# Designing a minibinder against a bacterial BON domain-containing protein

The target is a bacterial BON domain-containing protein.

Target sequence: MAGPIDLEVNRQVRKILIRHWIDLGRVLFRSVQGSVTVRGTLERIAGVSEPLTPTIVATIFFELKRAPDVRRLTVDLTNWKEEAGNWKRVEASDITPAAPPSTGVGGTYRIADSTP

Starting binder, 68 residues: SSSREERRKKIKELMSRIKKKFYRSFREARRRRLLGEDEDEDDEAFFEEEGEDLIEAFEEIEKELLAD

A model of the two together, with the target as the first chain:
């Protein structure tokens, strides 16, 4: 159950992601008592000239870890993986579509049916 | 400088795009919940507050980016 500090944590997480032009419709995040979980696909919105790099991804999560009241950060992305302290883009052949136990996601939505 | 003006125009363009994308998705998710397709009640209060916080976050970040 999310408490009052989790609303502020979610606000800070949201601002960090927006500053980096992250598509909030493809990433799922939630804070519960300061434990932040980030899942889904980490991508920038269309029109951003520089794509995500391992350095930018590392910067994003560094900022998340040092945000006030963030006690723990768990990252489970489909397109990025941390190996030996470095971020690497996951190749398509290595992507495993997991059926995560917690499919209910607060504070996140998907753009499932885009209408022109 | 002209490069600063191009940067400001790009920031405004990207901000408009990200806002439209998330406002549309936010309205769709709210509609589904009102129609009973989504039974996660803990998200209802969080959902309403998130809408206001999202608008504020977009405006704050845009102001910050344009000030420089």
């Amino acid at each position: 159950m999310a408490g009052p500090i989790d609303l502020e944590v979610n606000r800070q997480v949201r601002k960090i992601l927006i500053r980096h032009w992250i598509d909030l419709g493809r990433v799922l995040f939630r804070s519960v008592q300061g434990s932040v979980t980030v899942r889904g696909t980490l991508e920038r919105i269309a029109g951003v000239s520089e794509p995500l790099t391992p350095t930018i991804v590392a910067t994003i999560f560094f900022e998340l870890k040092r945000a006030p009241d963030v006690r723990r950060l768990t990252v489970d992305l489909t397109n990025w993986k941390e190996e030996a302290g470095n971020w690497k883009r996951v190749e398509a052949s290595d992507i495993t579509p997991a059926a995560p136990p917690s499919t209910g996601v607060g504070g996140t939505y998907r753009i499932a049916d885009s209408t022109p | 400088s002209s490069s600063r003006e191009e940067r400001r125009k790009k920031i405004k363009e990207l901000m408009s795009r990200i806002k439209k994308k998330f406002y549309r998705s936010f309205r769709e998710a709210r509609r589904r919940r009102l129609l009973g397709e989504d039974e996660d009640e803990d998200d209802e209060a969080f959902f309403e507050e998130e809408g206001e916080d999202l608008i504020e976050a977009f405006e704050e970040i845009e102001k910050e980016l344009l000030a420089d």

None of these binders has been made or tested; every structure and every effect on binding is a prediction.

## The second helix and the target's basic face

In the starting binder, E50 forms a salt bridge with target R14, while E60 packs and pairs with target K15. Does E50->D/E60->L strengthen, weaken or preserve predicted binding? It weakens it greatly, and the model finds no reliable placement for the binder. Aspartate has less reach and leucine has no charge, so both salt bridges may suffer, though neither swap can be blamed alone.

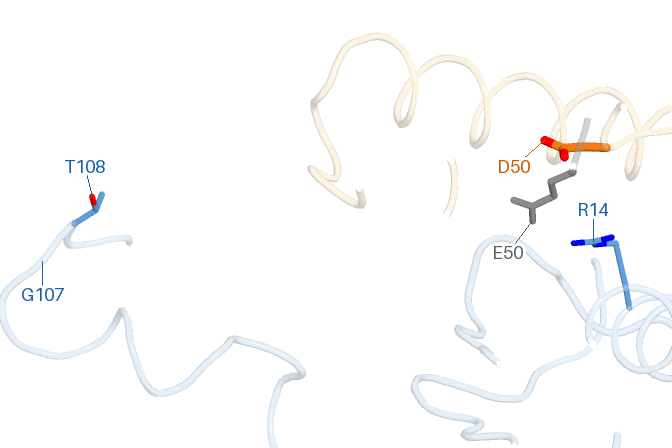
E50->D near target R14, G107 and T108, with the old side chain in gray, the new one in orange and target residues in blue. In every panel, a dashed line is a polar contact in that particular model; the text counts only contacts that most of the models share.

Binder D43 grazes target R30 and V105, and F58 rests against target I18. Can D43->P/F58->R be regarded as beneficial? No, it is predicted to be highly detrimental, again leaving the docking uncertain. Proline may distort the second helix, and arginine puts a positive charge at a hydrophobic contact on an already basic surface.

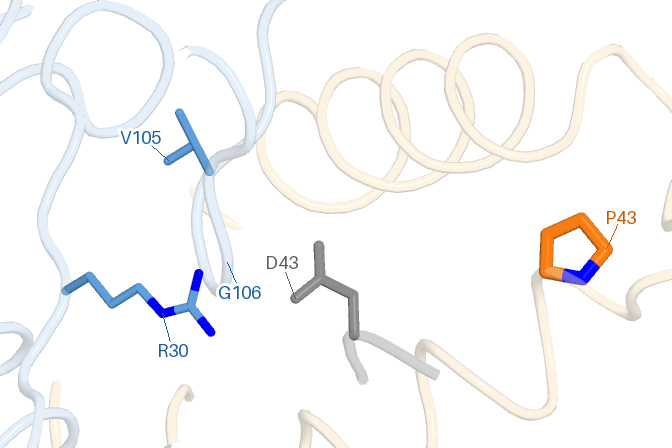
D43->P near target R30, V105 and G106, with the variant laid onto the earlier pose.

Binder I61 sits against target K15, I18 and R19. Is I61->V a stronger or a weaker binder than its parent, the best design so far? A stronger one, by prediction, and it becomes the parent. Valine keeps all three neighbors, but the binder shifts: its I18 now meets target I18, E49 meets target L7, and D53 packs on target R14. Removing one methyl group probably lets the helices settle more comfortably.

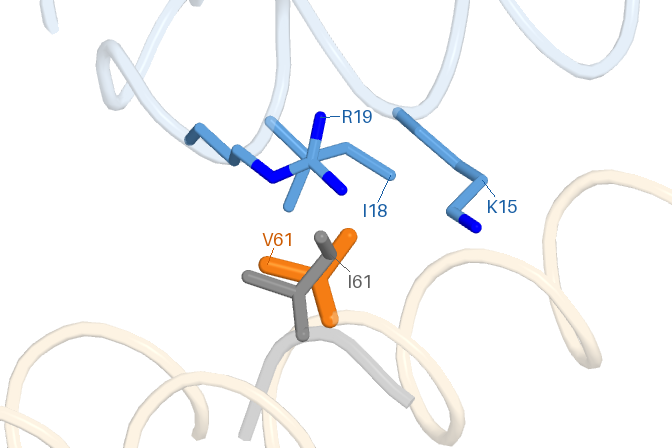
I61->V beside target K15, I18 and R19.

On the first helix, binder R17 touches target A46 and hydrogen-bonds to its backbone; on the second, A57 only brushes target R14, K15 and I18. What is your estimate for R17->L/A57->D: is binding strengthened, weakened or preserved? Strengthened, by this estimate, and both swaps are carried forward.

L17 merely skims target I45 and A46, but D57 forms salt bridges with target R11 and R14 and packs on R14 and K15. The pose shifts, with binder E49 pairing with R14 as D53 leaves it, and E64 releasing K15. An acid amid three basic residues is a plausible source of the gain, although the leucine may contribute.

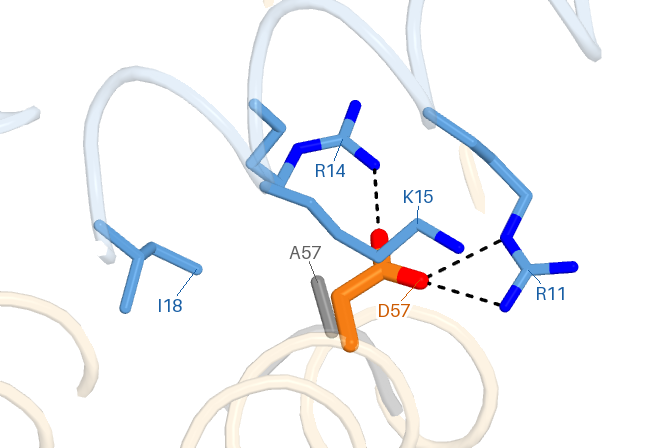
A57->D among target R11, R14, K15 and I18.

In this parent, F58 contacts target I18 and L24, and E60 pairs with target R11 and K15. Is F58->Q/E60->Y good for engaging the target? No, the prediction is far worse, with no dependable binding pose. The design gives up a hydrophobic ring and a well-placed acid together, and either loss could matter.

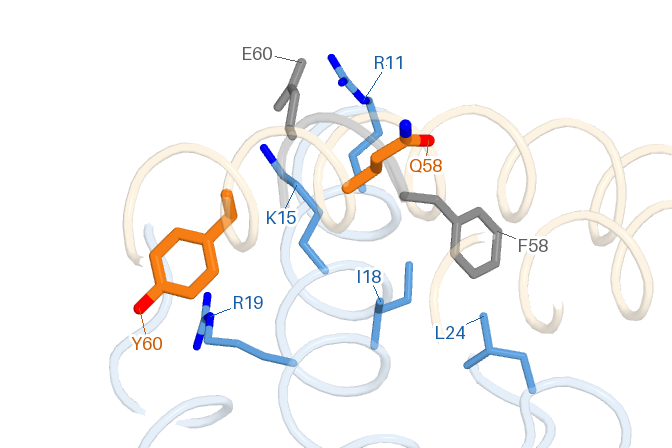
F58->Q/E60->Y near target R11, K15, I18, R19 and L24, with the variant laid onto the earlier pose.

## The hydrophobic patch and its neighboring loops

Binder I18 packs against target I18, W21 and I45, and V61 against target K15, I18 and R19. Which better describes I18->V/V61->W, stronger or weaker? Much weaker, as modeled. V18 keeps the same partners, while W61 trades R19 for R14. Binder D57 stops packing on R14 and K15, and F46 leaves target R30. Since shrinking position 61 helped earlier, a bulky tryptophan may be wedging the helix away, though the smaller V18 could also cost something.

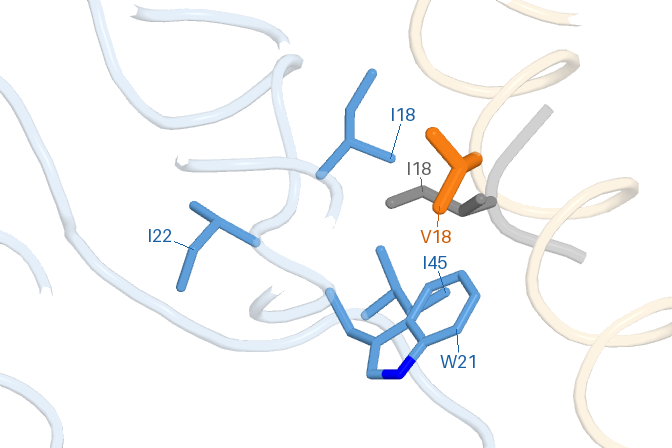
I18->V beside target I18, W21, I22 and I45.

Binder K21 packs and forms a salt bridge with target D23, whereas D43 has no steady partner. Would you expect K21->R/D43->E to strengthen, weaken or preserve binding? It preserves it, by this estimate, and the parent stays. Arginine keeps both interactions with D23, E43 just reaches target R30, and binder E49 loses its bridge to target R14. Both swaps retain their charge, which probably explains the small effect.

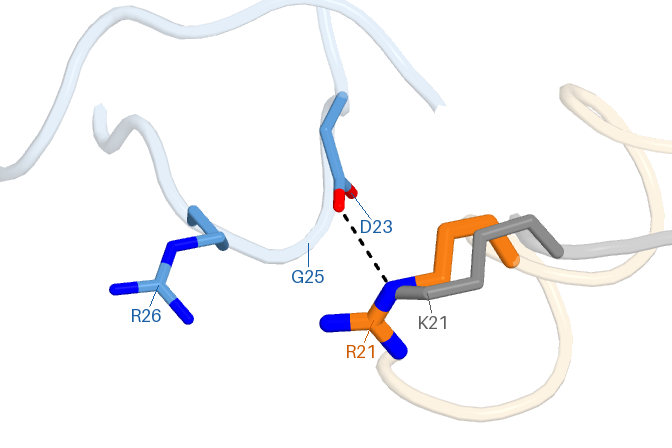
K21->R near target D23, G25 and R26.

Binder F22 lies on target L24, one helical turn from binder I18 and its contacts with target I18, W21 and I45. Can I18->G/F22->Y be counted as a benefit? No, it is predicted to be detrimental. G18 has only a glancing contact with I45, while Y22 keeps L24 and both packs and hydrogen-bonds with target R14. As the pose shifts, binder I11 reaches W21 and K21 stops packing on D23. Glycine empties a hydrophobic site and favors helices poorly, which may outweigh anything the tyrosine adds.

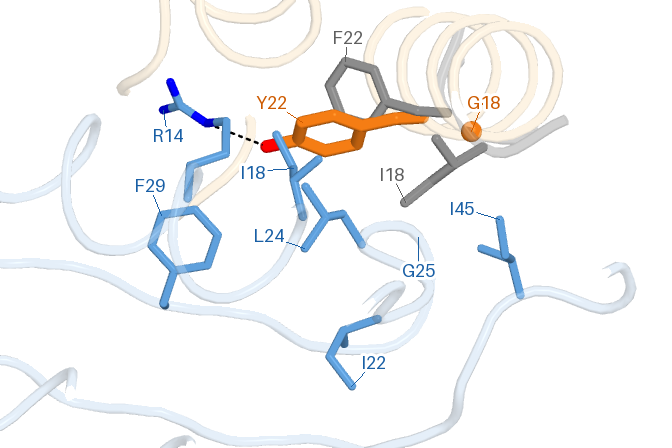
I18->G/F22->Y among target R14, I18, I22, L24, G25, F29 and I45.

Binder D42 makes no lasting contact, and E64 pairs with target R19. Is D42->G/E64->I stronger or weaker than the parent? Neither; it is predicted to bind about equally and is not kept. Neither new residue holds on to the target, and binder F46 loses target R30. The bridge to R19 seems dispensable, perhaps because exposed charges are nearly as well satisfied by water.

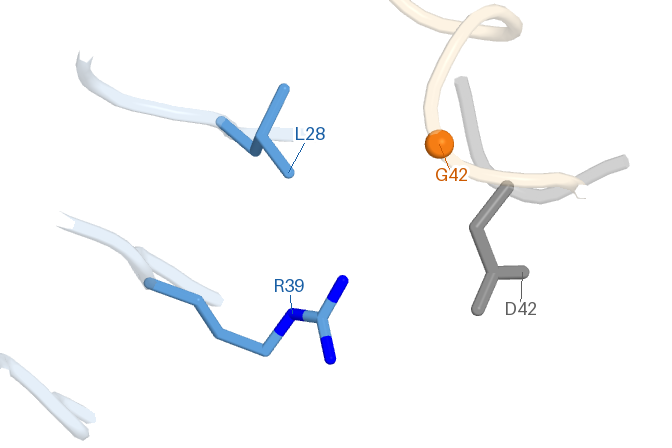
D42->G with target L28 and R39.

Binder L17 lightly touches target I45 and A46. Does L17->V strengthen, weaken or preserve modeled binding? It preserves it, so leucine stays. Valine packs on I45, and at target R30 a salt bridge from binder D42 appears as the F46 contact disappears. This position appears to accept either aliphatic side chain.

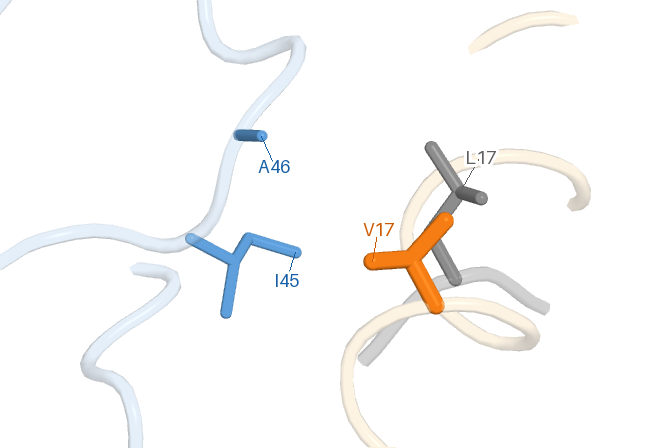
L17->V beside target I45 and A46.

Binder K21 still packs and pairs with target D23. Is K21->R beneficial on its own? No, it is inconsequential in the prediction, and lysine remains. Arginine keeps the D23 contacts but comes close to the like charge of target R26, and binder F46 again loses R30. Either basic residue seems able to serve D23.

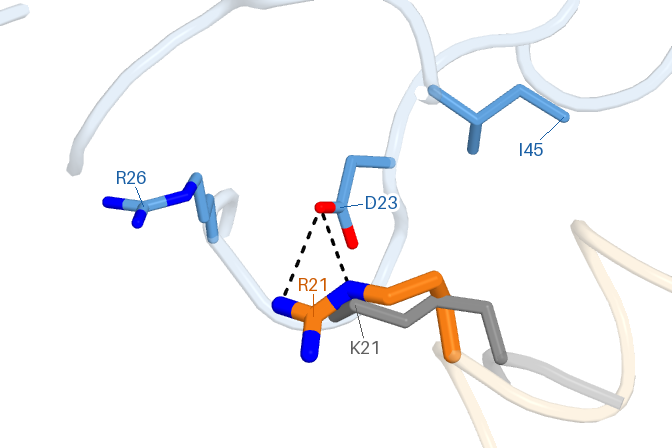
K21->R near target D23, R26 and I45.

Binder M15 packs on target I18 and W21, while D53 now has no steady partner. Does M15->I/D53->N make a stronger binder or a weaker one? A stronger one, as computed, and it becomes the parent.

I15 touches only W21, and N53 packs on target R11. Binder I11 gains W21, L17 gains I45, and I18 moves from target I18 to L24, while the F46 contact with R30 and the E49 bridge to R14 are lost. Better packing along the first helix may account for the gain, as may removing an unpaired charge from among other acids; this design cannot separate the two.

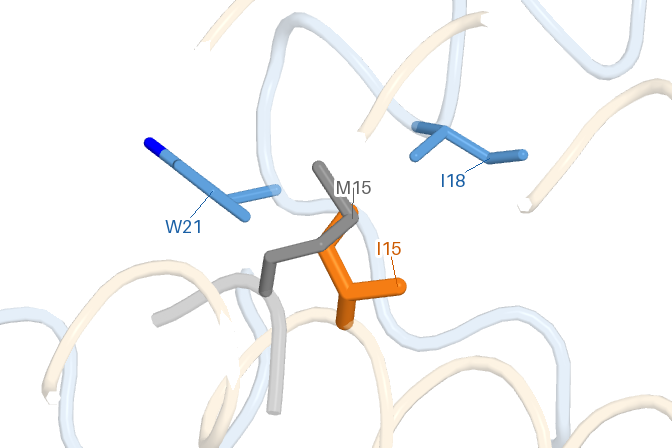
M15->I beside target I18 and W21.

Binder I18 now sits among target W21, L24 and I45, and F58 lies on target I18. What is your estimate for I18->Y/F58->L: strengthened, weakened or preserved? Weakened, by this estimate. Y18 keeps those neighbors, adds target I18 and hydrogen-bonds to the backbone of target I22, and L58 still touches target I18. But the pose shifts: binder L14 gains I45 and D57 packs on R14, while K21 stops packing on D23 and I45, and F22 leaves R14. The tyrosine may be too large for the site, or the leucine too small to replace the ring.

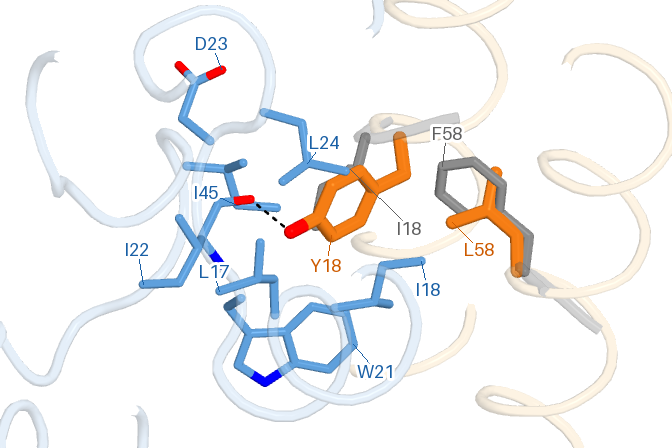
I18->Y/F58->L among target L17, I18, W21, I22, D23, L24 and I45, with the old binder laid onto the new pose.

## The target's long helix and adjoining strand

Binder F22 packs on target R14, L24 and F29, and F46 on target A2 and L7. Can F22->Y/F46->Y be regarded as beneficial? Yes, it is predicted to help, and both swaps pass into the parent. Each ring keeps its packing and adds a hydrogen bond, Y22 to target R14 and Y46 to target N10. Tyrosine seems to suit these places where hydrophobic surface meets a polar partner. Neither swap is tested alone, but the result suggests that glycine was the liability in I18->G/F22->Y.

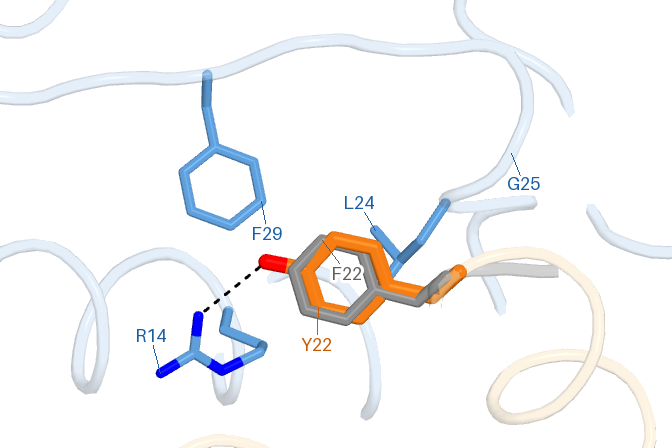
F22->Y among target R14, L24, G25 and F29.

Neither A29 nor D43 of the binder has a steady target contact. Is A29->Q/D43->E the stronger binder or the weaker? Neither; predicted binding is about the same, and the parent stands. Q29 packs on target L28, E43 forms a salt bridge with target R30, and binder S25 reaches target G25. These additions may be too exposed to count for much.

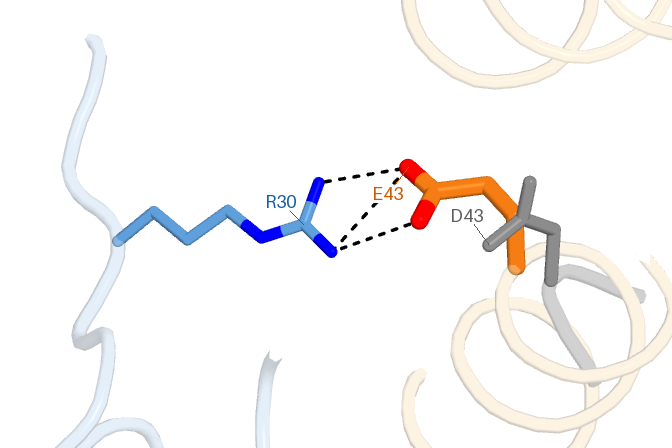
D43->E beside target R30.

Binder L54 packs on target R14, and V61 on target K15, I18 and R19. Should L54->I/V61->P strengthen, weaken or preserve binding? It weakens it sharply, by this estimate. P61 keeps the same neighbors and F58 gains target L24, but I54 loses hold of R14, and both Y46 and E50 lose their hydrogen bonds to target N10. Proline lacks the backbone NH that a helix needs, and isoleucine branches close to the backbone, so either could disturb the second helix.

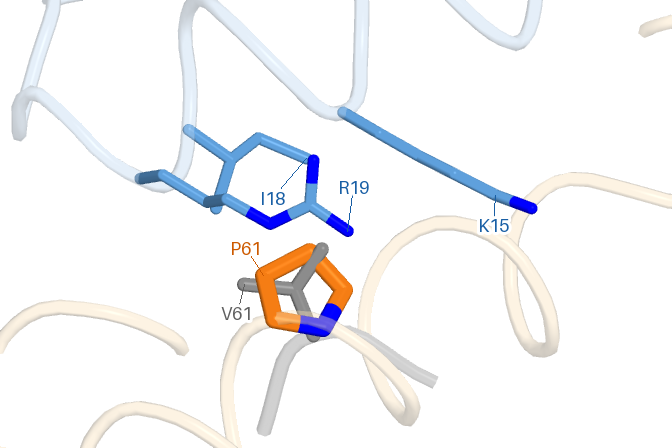
V61->P beside target K15, I18 and R19.

In the current parent, K21 makes only its salt bridge to target D23. Is K21->R beneficial in this setting? No, it is again predicted to be inconsequential and is not adopted. Arginine keeps the bridge and adds packing on D23, but its closeness to target R26 may cancel any gain.

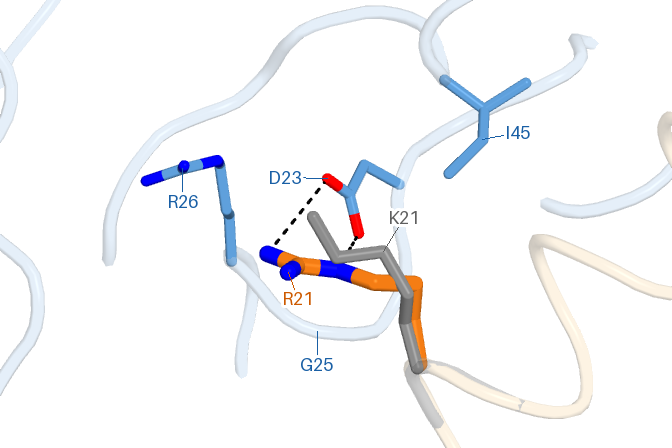
K21->R near target D23, G25, R26 and I45.

## What the target wants

The best design combines M15->I/R17->L/F22->Y/F46->Y/D53->N/A57->D/I61->V. It is predicted to bind far better than the start, with a confidently modeled interface.

Final binder: SSSREERRKKIKELISLIKKKYYRSFREARRRRLLGEDEDEDDEAYFEEEGENLIEDFEEVEKELLAD

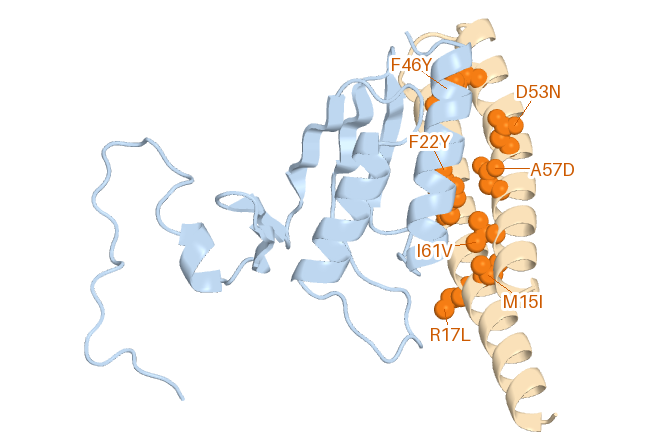
The whole final complex, with the target pale blue, the binder pale orange and side chains that differ from the start shown as orange spheres.

The predictions favor aliphatic side chains at binder positions 11, 14, 15, 17, 18 and 65, covering the patch around target W21, L24 and I45. Nearby, F58 and a compact V61 cover target I18. Every design that replaces binder I18 or F58 fares worse, although each also carries a second swap.

Along the target's basic helix, they favor acids at binder positions 50, 57 and 60, facing R11, R14 and K15, with L54 packed against R14. Tyrosines at 22 and 46 combine packing with hydrogen bonds to target R14 and N10. Lysine and arginine serve equally at binder position 21, opposite target D23, while the bridges to target R19 and R30 appear optional.

The predictions argue against proline in the second helix, great bulk at 61, glycine or tyrosine at 18, polar residues at 58, and losing the acid at 60, all inferred from paired swaps. Extra contacts seem to help only when the existing packing and the shape of the helices are preserved.